Reading the interface of a minibinder against a Porphyromonas DUF4286 protein

The starting design is a 75-residue minibinder that lays one strand alongside a strand of its target, a DUF4286 domain-containing protein from Porphyromonas, and rests a helix on the target's sheet. All structures and binding outcomes here are computed predictions, and none comes from an experiment.

Target sequence: MDKYIYNITFHVSKAVSKEVLEYIKTSLIPIWNGYSHWDTPRLMRVHTPQEDVEAFALQYEVKSIDRLSEFNEHTDKALLLLLDAYPQKVMPFSVLMQEEVWDA

Starting binder sequence: SYRLRIRAREGGPTPEEVRDILEQNGFSVELLDEDSRSNTFIFRVTAPSMEAIKEVVIEHMAEYEIVRVELSPER

Predicted starting complex, target first:
């Protein structure tokens, strides 16, 4: 079975990055963990050359992509709440990744 | 080339504004699809890297109400 990773990276103004990170940990992740097709996330700070921006990557292992549109609506609803709280301070970038198999 | 999907809300960019910004930064851009119900635009963008596209979006589209940007390689 193919393994998929949903990665969303939040580019956040440094002025509110601590507050946004706390929101991600205490509000966003619990909402997204409730979706039955997701595994426990990884949350990582991303080293970025821009000094006025911090970046945080949130990754989920996705059990099935057949319900991807339902997943996107669920995650976008949570993103709207974050954006309402921090207008013009957060730019989320998402990518769906598929594990490539190789002979290691 | 890359597939760029932008979901916007009220106060977000139009497809024309997105294309103009990307073209002014040297990328070739083709609108592939537009869904007015979800206010979502899908583009094909020819650029040297995914990071180059992200940098332009962050720098030049920060004033718009964008919900999420999805970037992926086209294969």

On binder strand 4, V69 and L71 pair with the target backbone around P92 and S94. From binder helix 2, K54, V57 and I58 cover a patch formed by target H11, M91 and F93. Binder V67 meets target L80 and L83, while binder R7, R9 and R68 form salt bridges along the target's acidic E73, D76 and D84. Each design below is made from, and compared with, the best one so far, called the reference.

Is predicted binding worse or better with V57L? Better, and this design becomes the reference. In helix 2, valine lies against target M91 and F93, whereas leucine keeps only F93. The longer side chain may fit the aromatic ring more comfortably, but the contacts alone do not explain the gain.

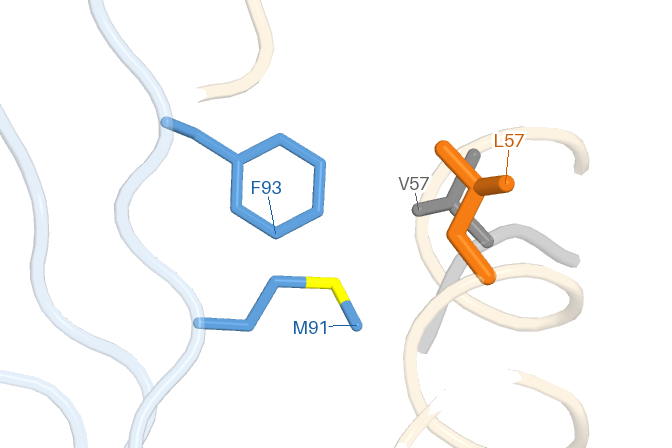
V57L beside target M91 and F93, with the old side chain gray, the new one orange and target residues blue. Each close-up shows one of several predicted models, with close polar atoms joined by dashes; the description keeps to bonds found in a majority of the models.

Is V18I/L57F/I58L predicted to be deleterious to binding? Yes, so the reference stays. F57 reaches target M91 as well as F93, L58 keeps target H11 and F93, and position 18 in helix 1 stays off the interface. Binder M61 gains packing, while binder E63 loses its backbone hydrogen bond to target Q88. Added contact need not mean a better design.

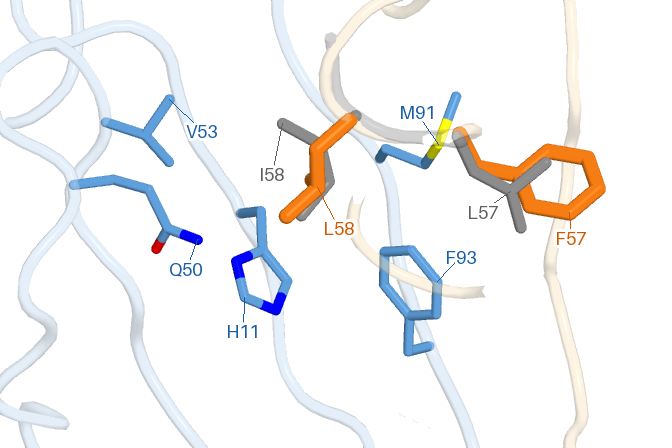
I58L and L57F near target H11, M91 and F93.

What is the expected binding consequence of R9K/L57F/A62G/L71I? Essentially none, and the mutations are dropped. In its loop, K9 preserves the salt bridge to target D84 but gives up L80. F57 adds target M91, I71 settles against target F93, and position 62 remains marginal. The bond from binder E63 to target Q88 disappears again, so gains and losses may cancel.

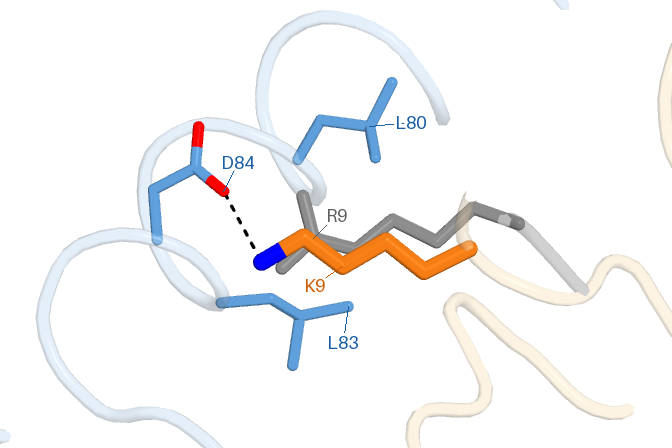
R9K with target L80, L83 and D84.

Does E65N make this a weaker binder? Yes, it is predicted to be weaker and is set aside. The loop glutamate only grazes target P87 and Q88, and asparagine grazes Q88 alone. A negative charge is removed, but such faint contacts offer no clear explanation.

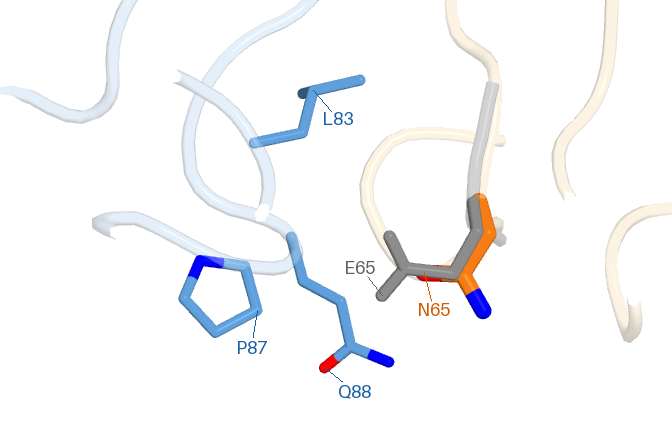
E65N near target L83, P87 and Q88.

How does E55G/V67E change predicted affinity? It probably lowers it, and the reference stands. V67 on strand 4 sits against target D76, L79 and L83; glutamate leaves the leucines and hydrogen-bonds to target T75 and the D76 backbone. Binder R7 and R68 lose their salt bridges to D76. An acid plausibly suits this greasy, acid-edged spot poorly, though glycine at 55 could also loosen helix 2.

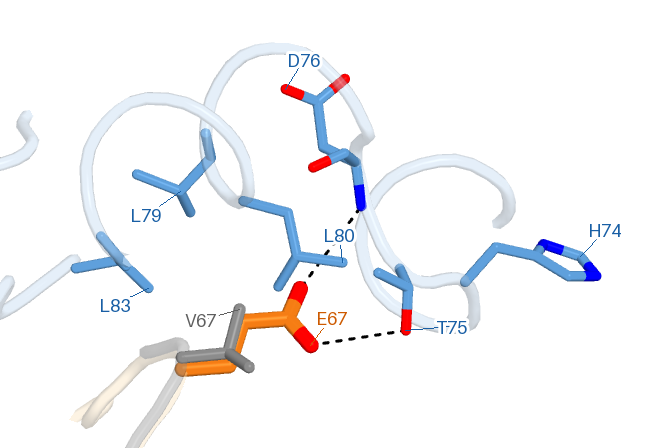
V67E among target T75, D76, L79 and L83.

Can we tell what L71I does to recognition of the target? Modelled recognition looks essentially the same, so leucine stays. On strand 4, leucine only brushes target S94 and V95 in this reference, while isoleucine leans on F93. That extra nonpolar contact brings no evident benefit.

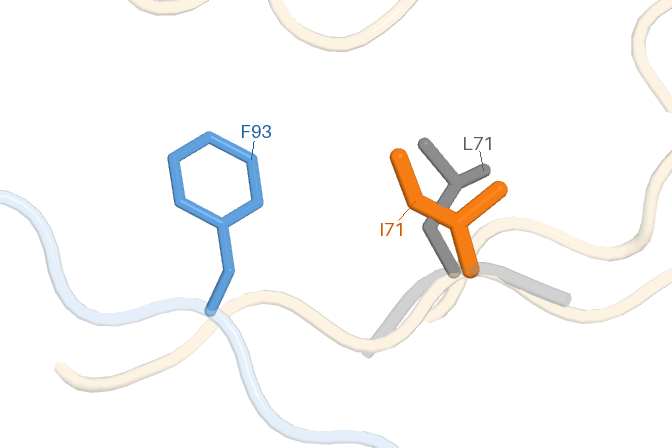
L71I beside target F93.

Is binding expected to be worse or better with E55Q? Neither, and it is not kept. Glutamine turns a glancing contact with target Q50 into a hydrogen bond. At the edge of an interface, such a bond may merely replace one with water.

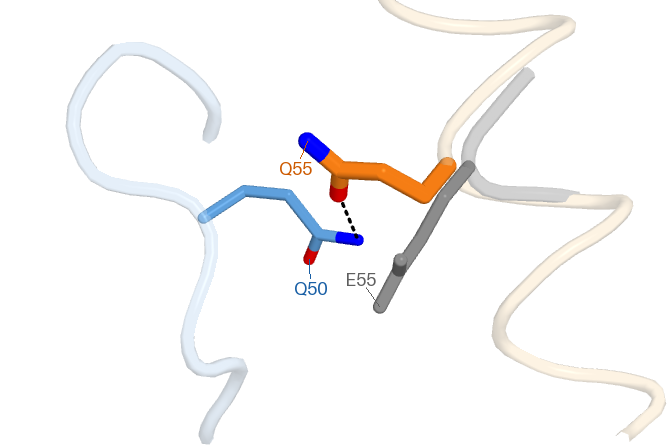
E55Q beside target Q50.

Is I58V/A62F/E65R/R68H deleterious to computed binding? Yes, and it is discarded. F62 spreads from helix 2 across target residues including H11, V53 and M91, V58 adds target Q50, and R65 makes no lasting contact. H68 hydrogen-bonds to target D76 and S94 but lacks arginine's salt bridge to D76. Losing that charge pair may outweigh the new packing, although this design cannot separate the causes.

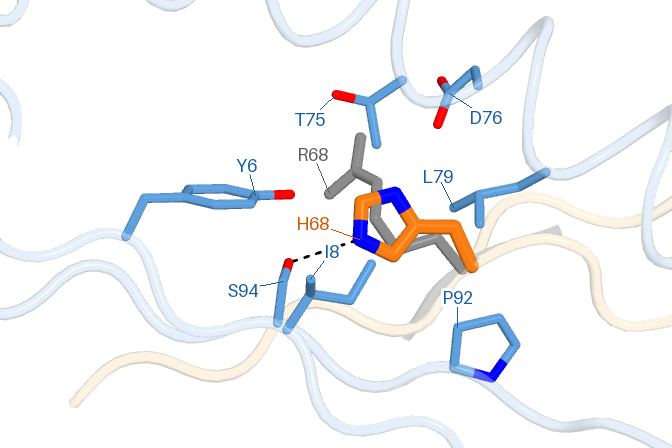
R68H with target D76, L79 and S94.

How would we sum up I21V/L57F/M61R/R75N? Predicted binding is enhanced, and all these mutations enter the reference. Where M61 hardly reaches target M91, arginine lies along it, hydrogen-bonds to target S13 and forms a salt bridge with target D52. F57 covers target M91 and F93, binder A62 takes over the backbone bond to target Q88, and positions 21 and 75 stay off the interface. Since L57F also appears in designs that do not improve, R61 is an attractive explanation, but its effect is not isolated.

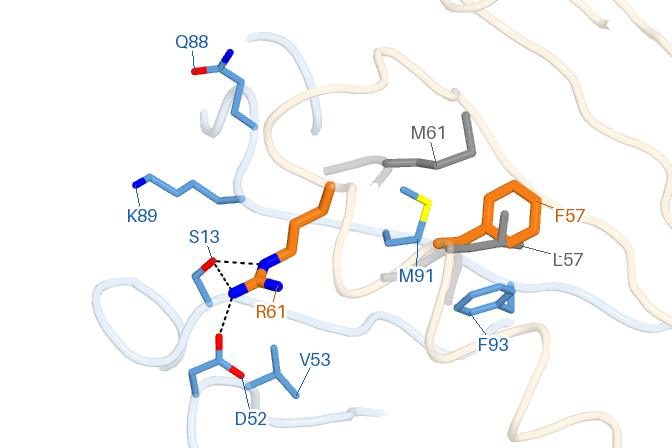
M61R and L57F near target S13, D52, M91 and F93, with the old binder laid onto the new pose.

Does F43Y weaken the binder? Yes, predicted binding is far weaker, so phenylalanine stays. Neither residue on strand 3 holds a contact with the target, yet the pose shifts. Binder R7 leaves target E73 and D76 for D84, and binder R5 takes up D76. The added hydroxyl may disturb the binder's own packing and so alter how it presents its sheet.

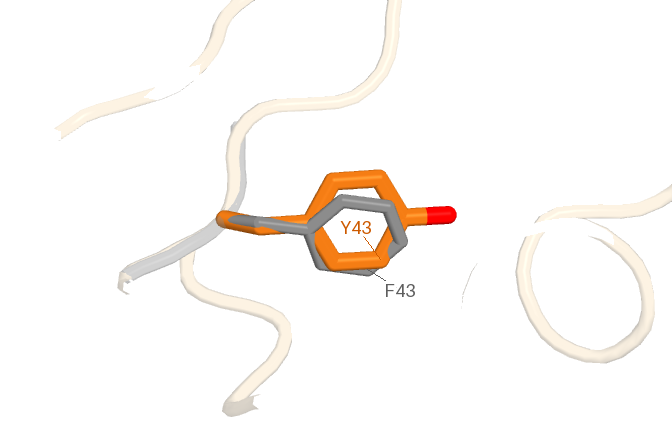
F43Y with the old binder laid onto the new pose and no target residue close enough to draw.

How does P13V/E55A/Y64W change expected affinity? It probably raises it, and this becomes the reference. Loop position 13 stays out of contact, A55 skims target Q50 as glutamate does, and W64 just reaches target M91. These contacts explain little. Alanine's preference for helices could steady helix 2, but no single mutation can take the credit.

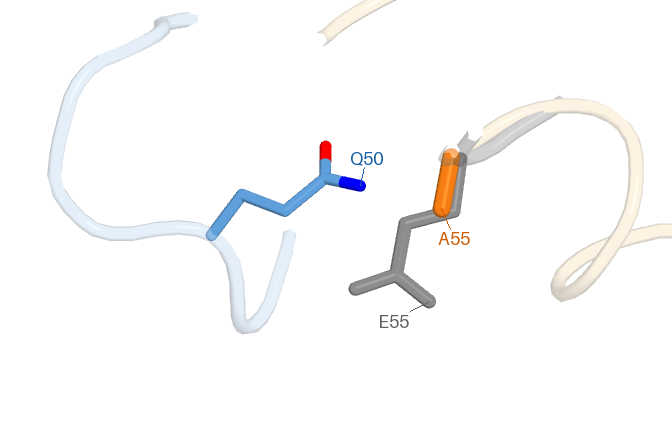
E55A beside target Q50.

What should we make of S38E/K54R/L71F for recognition? It is predicted to stay much the same, and the reference holds. E38 makes no stable contact from its loop, and R54 rests on target F93 as lysine does. F71 gains contact with that ring and a backbone hydrogen bond to target S94. As with isoleucine, closer contact at 71 brings no apparent reward.

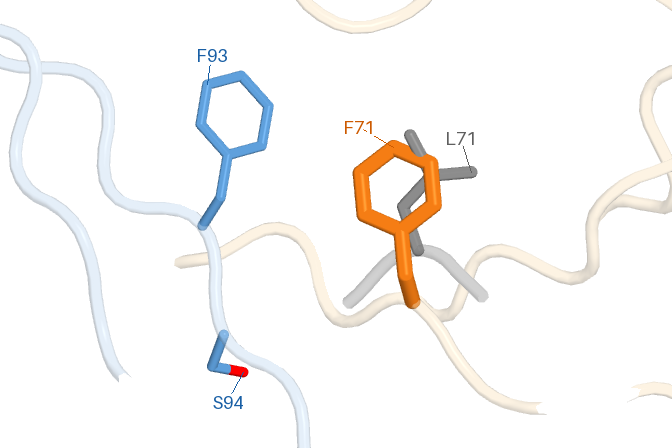
L71F with target F93 and S94.

Is modelled binding worse or better with R7H/K54M/F57P/R61M? Far worse, and nothing is kept. H7 trades salt bridges with target E73 and D76 for a hydrogen bond to D76. M61 gains packing but loses target S13 and D52. M54 retains target F93, whereas P57 loses it and scarcely meets M91. Proline also tends to break helices, so lost charge pairs and a distorted helix 2 are both plausible causes.

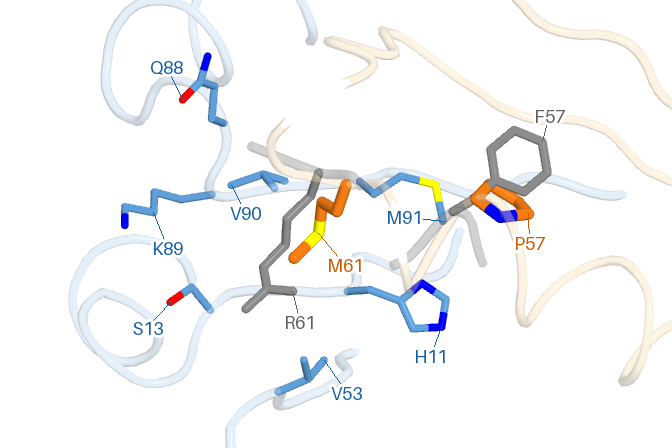
R61M and F57P near target H11, S13 and M91.

Is S38R deleterious to binding? No, it is predicted to be neutral, and serine stays. Arginine reaches from a previously unengaged loop position to form a salt bridge with target E73. The cost of ordering a flexible side chain may offset the attraction.

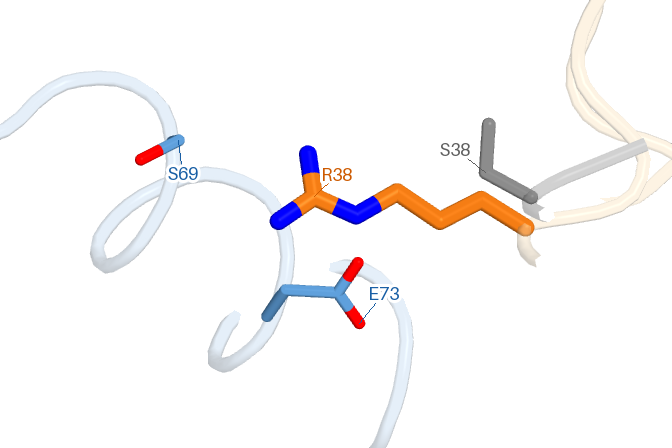
S38R near target S69 and E73.

What does K54E amount to? Predicted binding is unaltered, and lysine is retained. Both residues lie against target F93 despite their opposite charges, which suggests that this helix 2 contact uses the side chain's carbon stem rather than its tip.

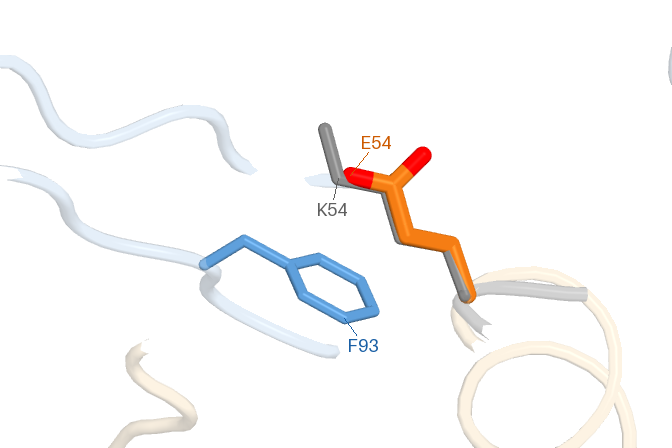
K54E beside target F93.

Does F57W/A62T/E70P/L71M make a weaker binder? Yes, a far weaker one by prediction, and it is dropped. W57 loses target F93, and T62 loses the backbone bond to target Q88. Although M71 engages target F93 and S94, the pose shifts and binder R7 leaves target E73 and D76. Position 70 hardly meets the target either way, but proline lacks a backbone NH and may distort strand 4. Its share of the loss is unknown.

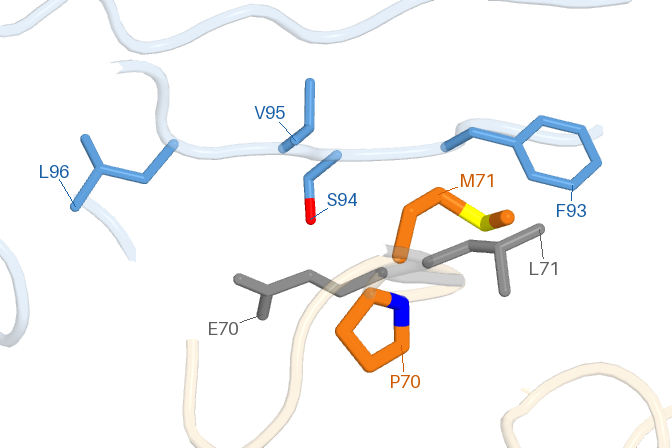
L71M and E70P along target F93, S94, V95 and L96.

How does T40I/E65N change computed affinity? It probably raises it, and both mutations are carried forward. Neither position holds a target contact before or after. Elsewhere, binder R5 and R68 gain target N72 and binder I58 gains M91, while binder R61 and V67 lose some packing. Isoleucine favors strands and may firm up strand 3. E65N alone fares worse in an earlier reference, so T40I or the changed background may account for the difference.

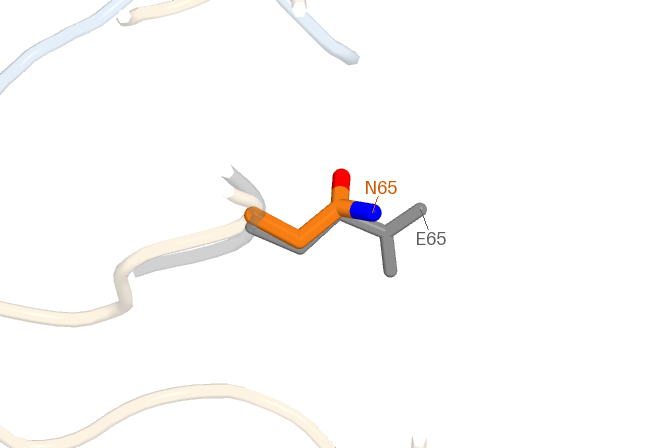
E65N, with no target residue close enough to draw.

Can we work out how R5T/R7K/A62Q/R68T affects recognition? Predicted recognition suffers, so the reference stays. K7 preserves the salt bridge to target D76, and Q62 keeps the backbone bond to target Q88. However, T5 loses target N72, and T68 gives up its polar links to target N72, D76 and S94. Threonine, short and uncharged, probably cannot replace arginine's reach.

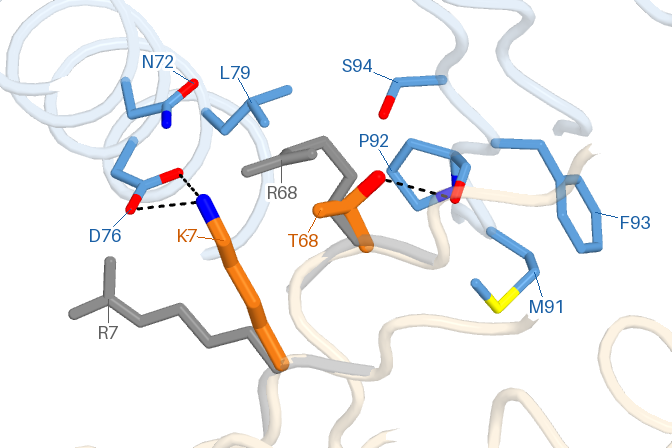
R68T and R7K near target N72, D76, L79 and S94.

The best design overall is therefore the reference reached with T40I/E65N. Relative to the start it carries P13V/I21V/T40I/E55A/V57F/M61R/Y64W/E65N/R75N. It is predicted to bind far better than the starting design, and its interface is modelled with confidence.

Final binder sequence: SYRLRIRAREGGVTPEEVRDVLEQNGFSVELLDEDSRSNIFIFRVTAPSMEAIKAVFIEHRAEWNIVRVELSPEN

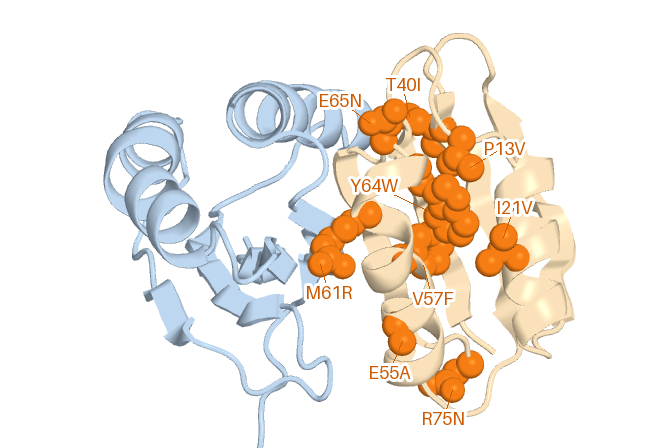
The final complex, with the target pale blue, the binder pale orange and side chains that differ from the start as orange spheres.

The predictions favor a binder whose strand 4 pairs with target P92 and S94 through V69 and L71, and whose nonpolar side chains at 57, 58, 66 and 69 cover target M91 and F93. Leucine or phenylalanine serves at binder position 57, and valine at 67 suits the leucines of the target helix. Around this center they favor long, positive side chains: binder R7 and R68 toward target D76, R9 toward target D84, and R61 toward target S13 and D52.

Binder positions 38, 54 and 71 look tolerant, and extra contacts at the rim often change little. The predictions argue against an acid at 67, replacing R68, and proline in helix 2 or strand 4, though each of these is seen only alongside other mutations. They also favor keeping phenylalanine at 43, where a single added hydroxyl away from the interface is enough to shift the modelled pose.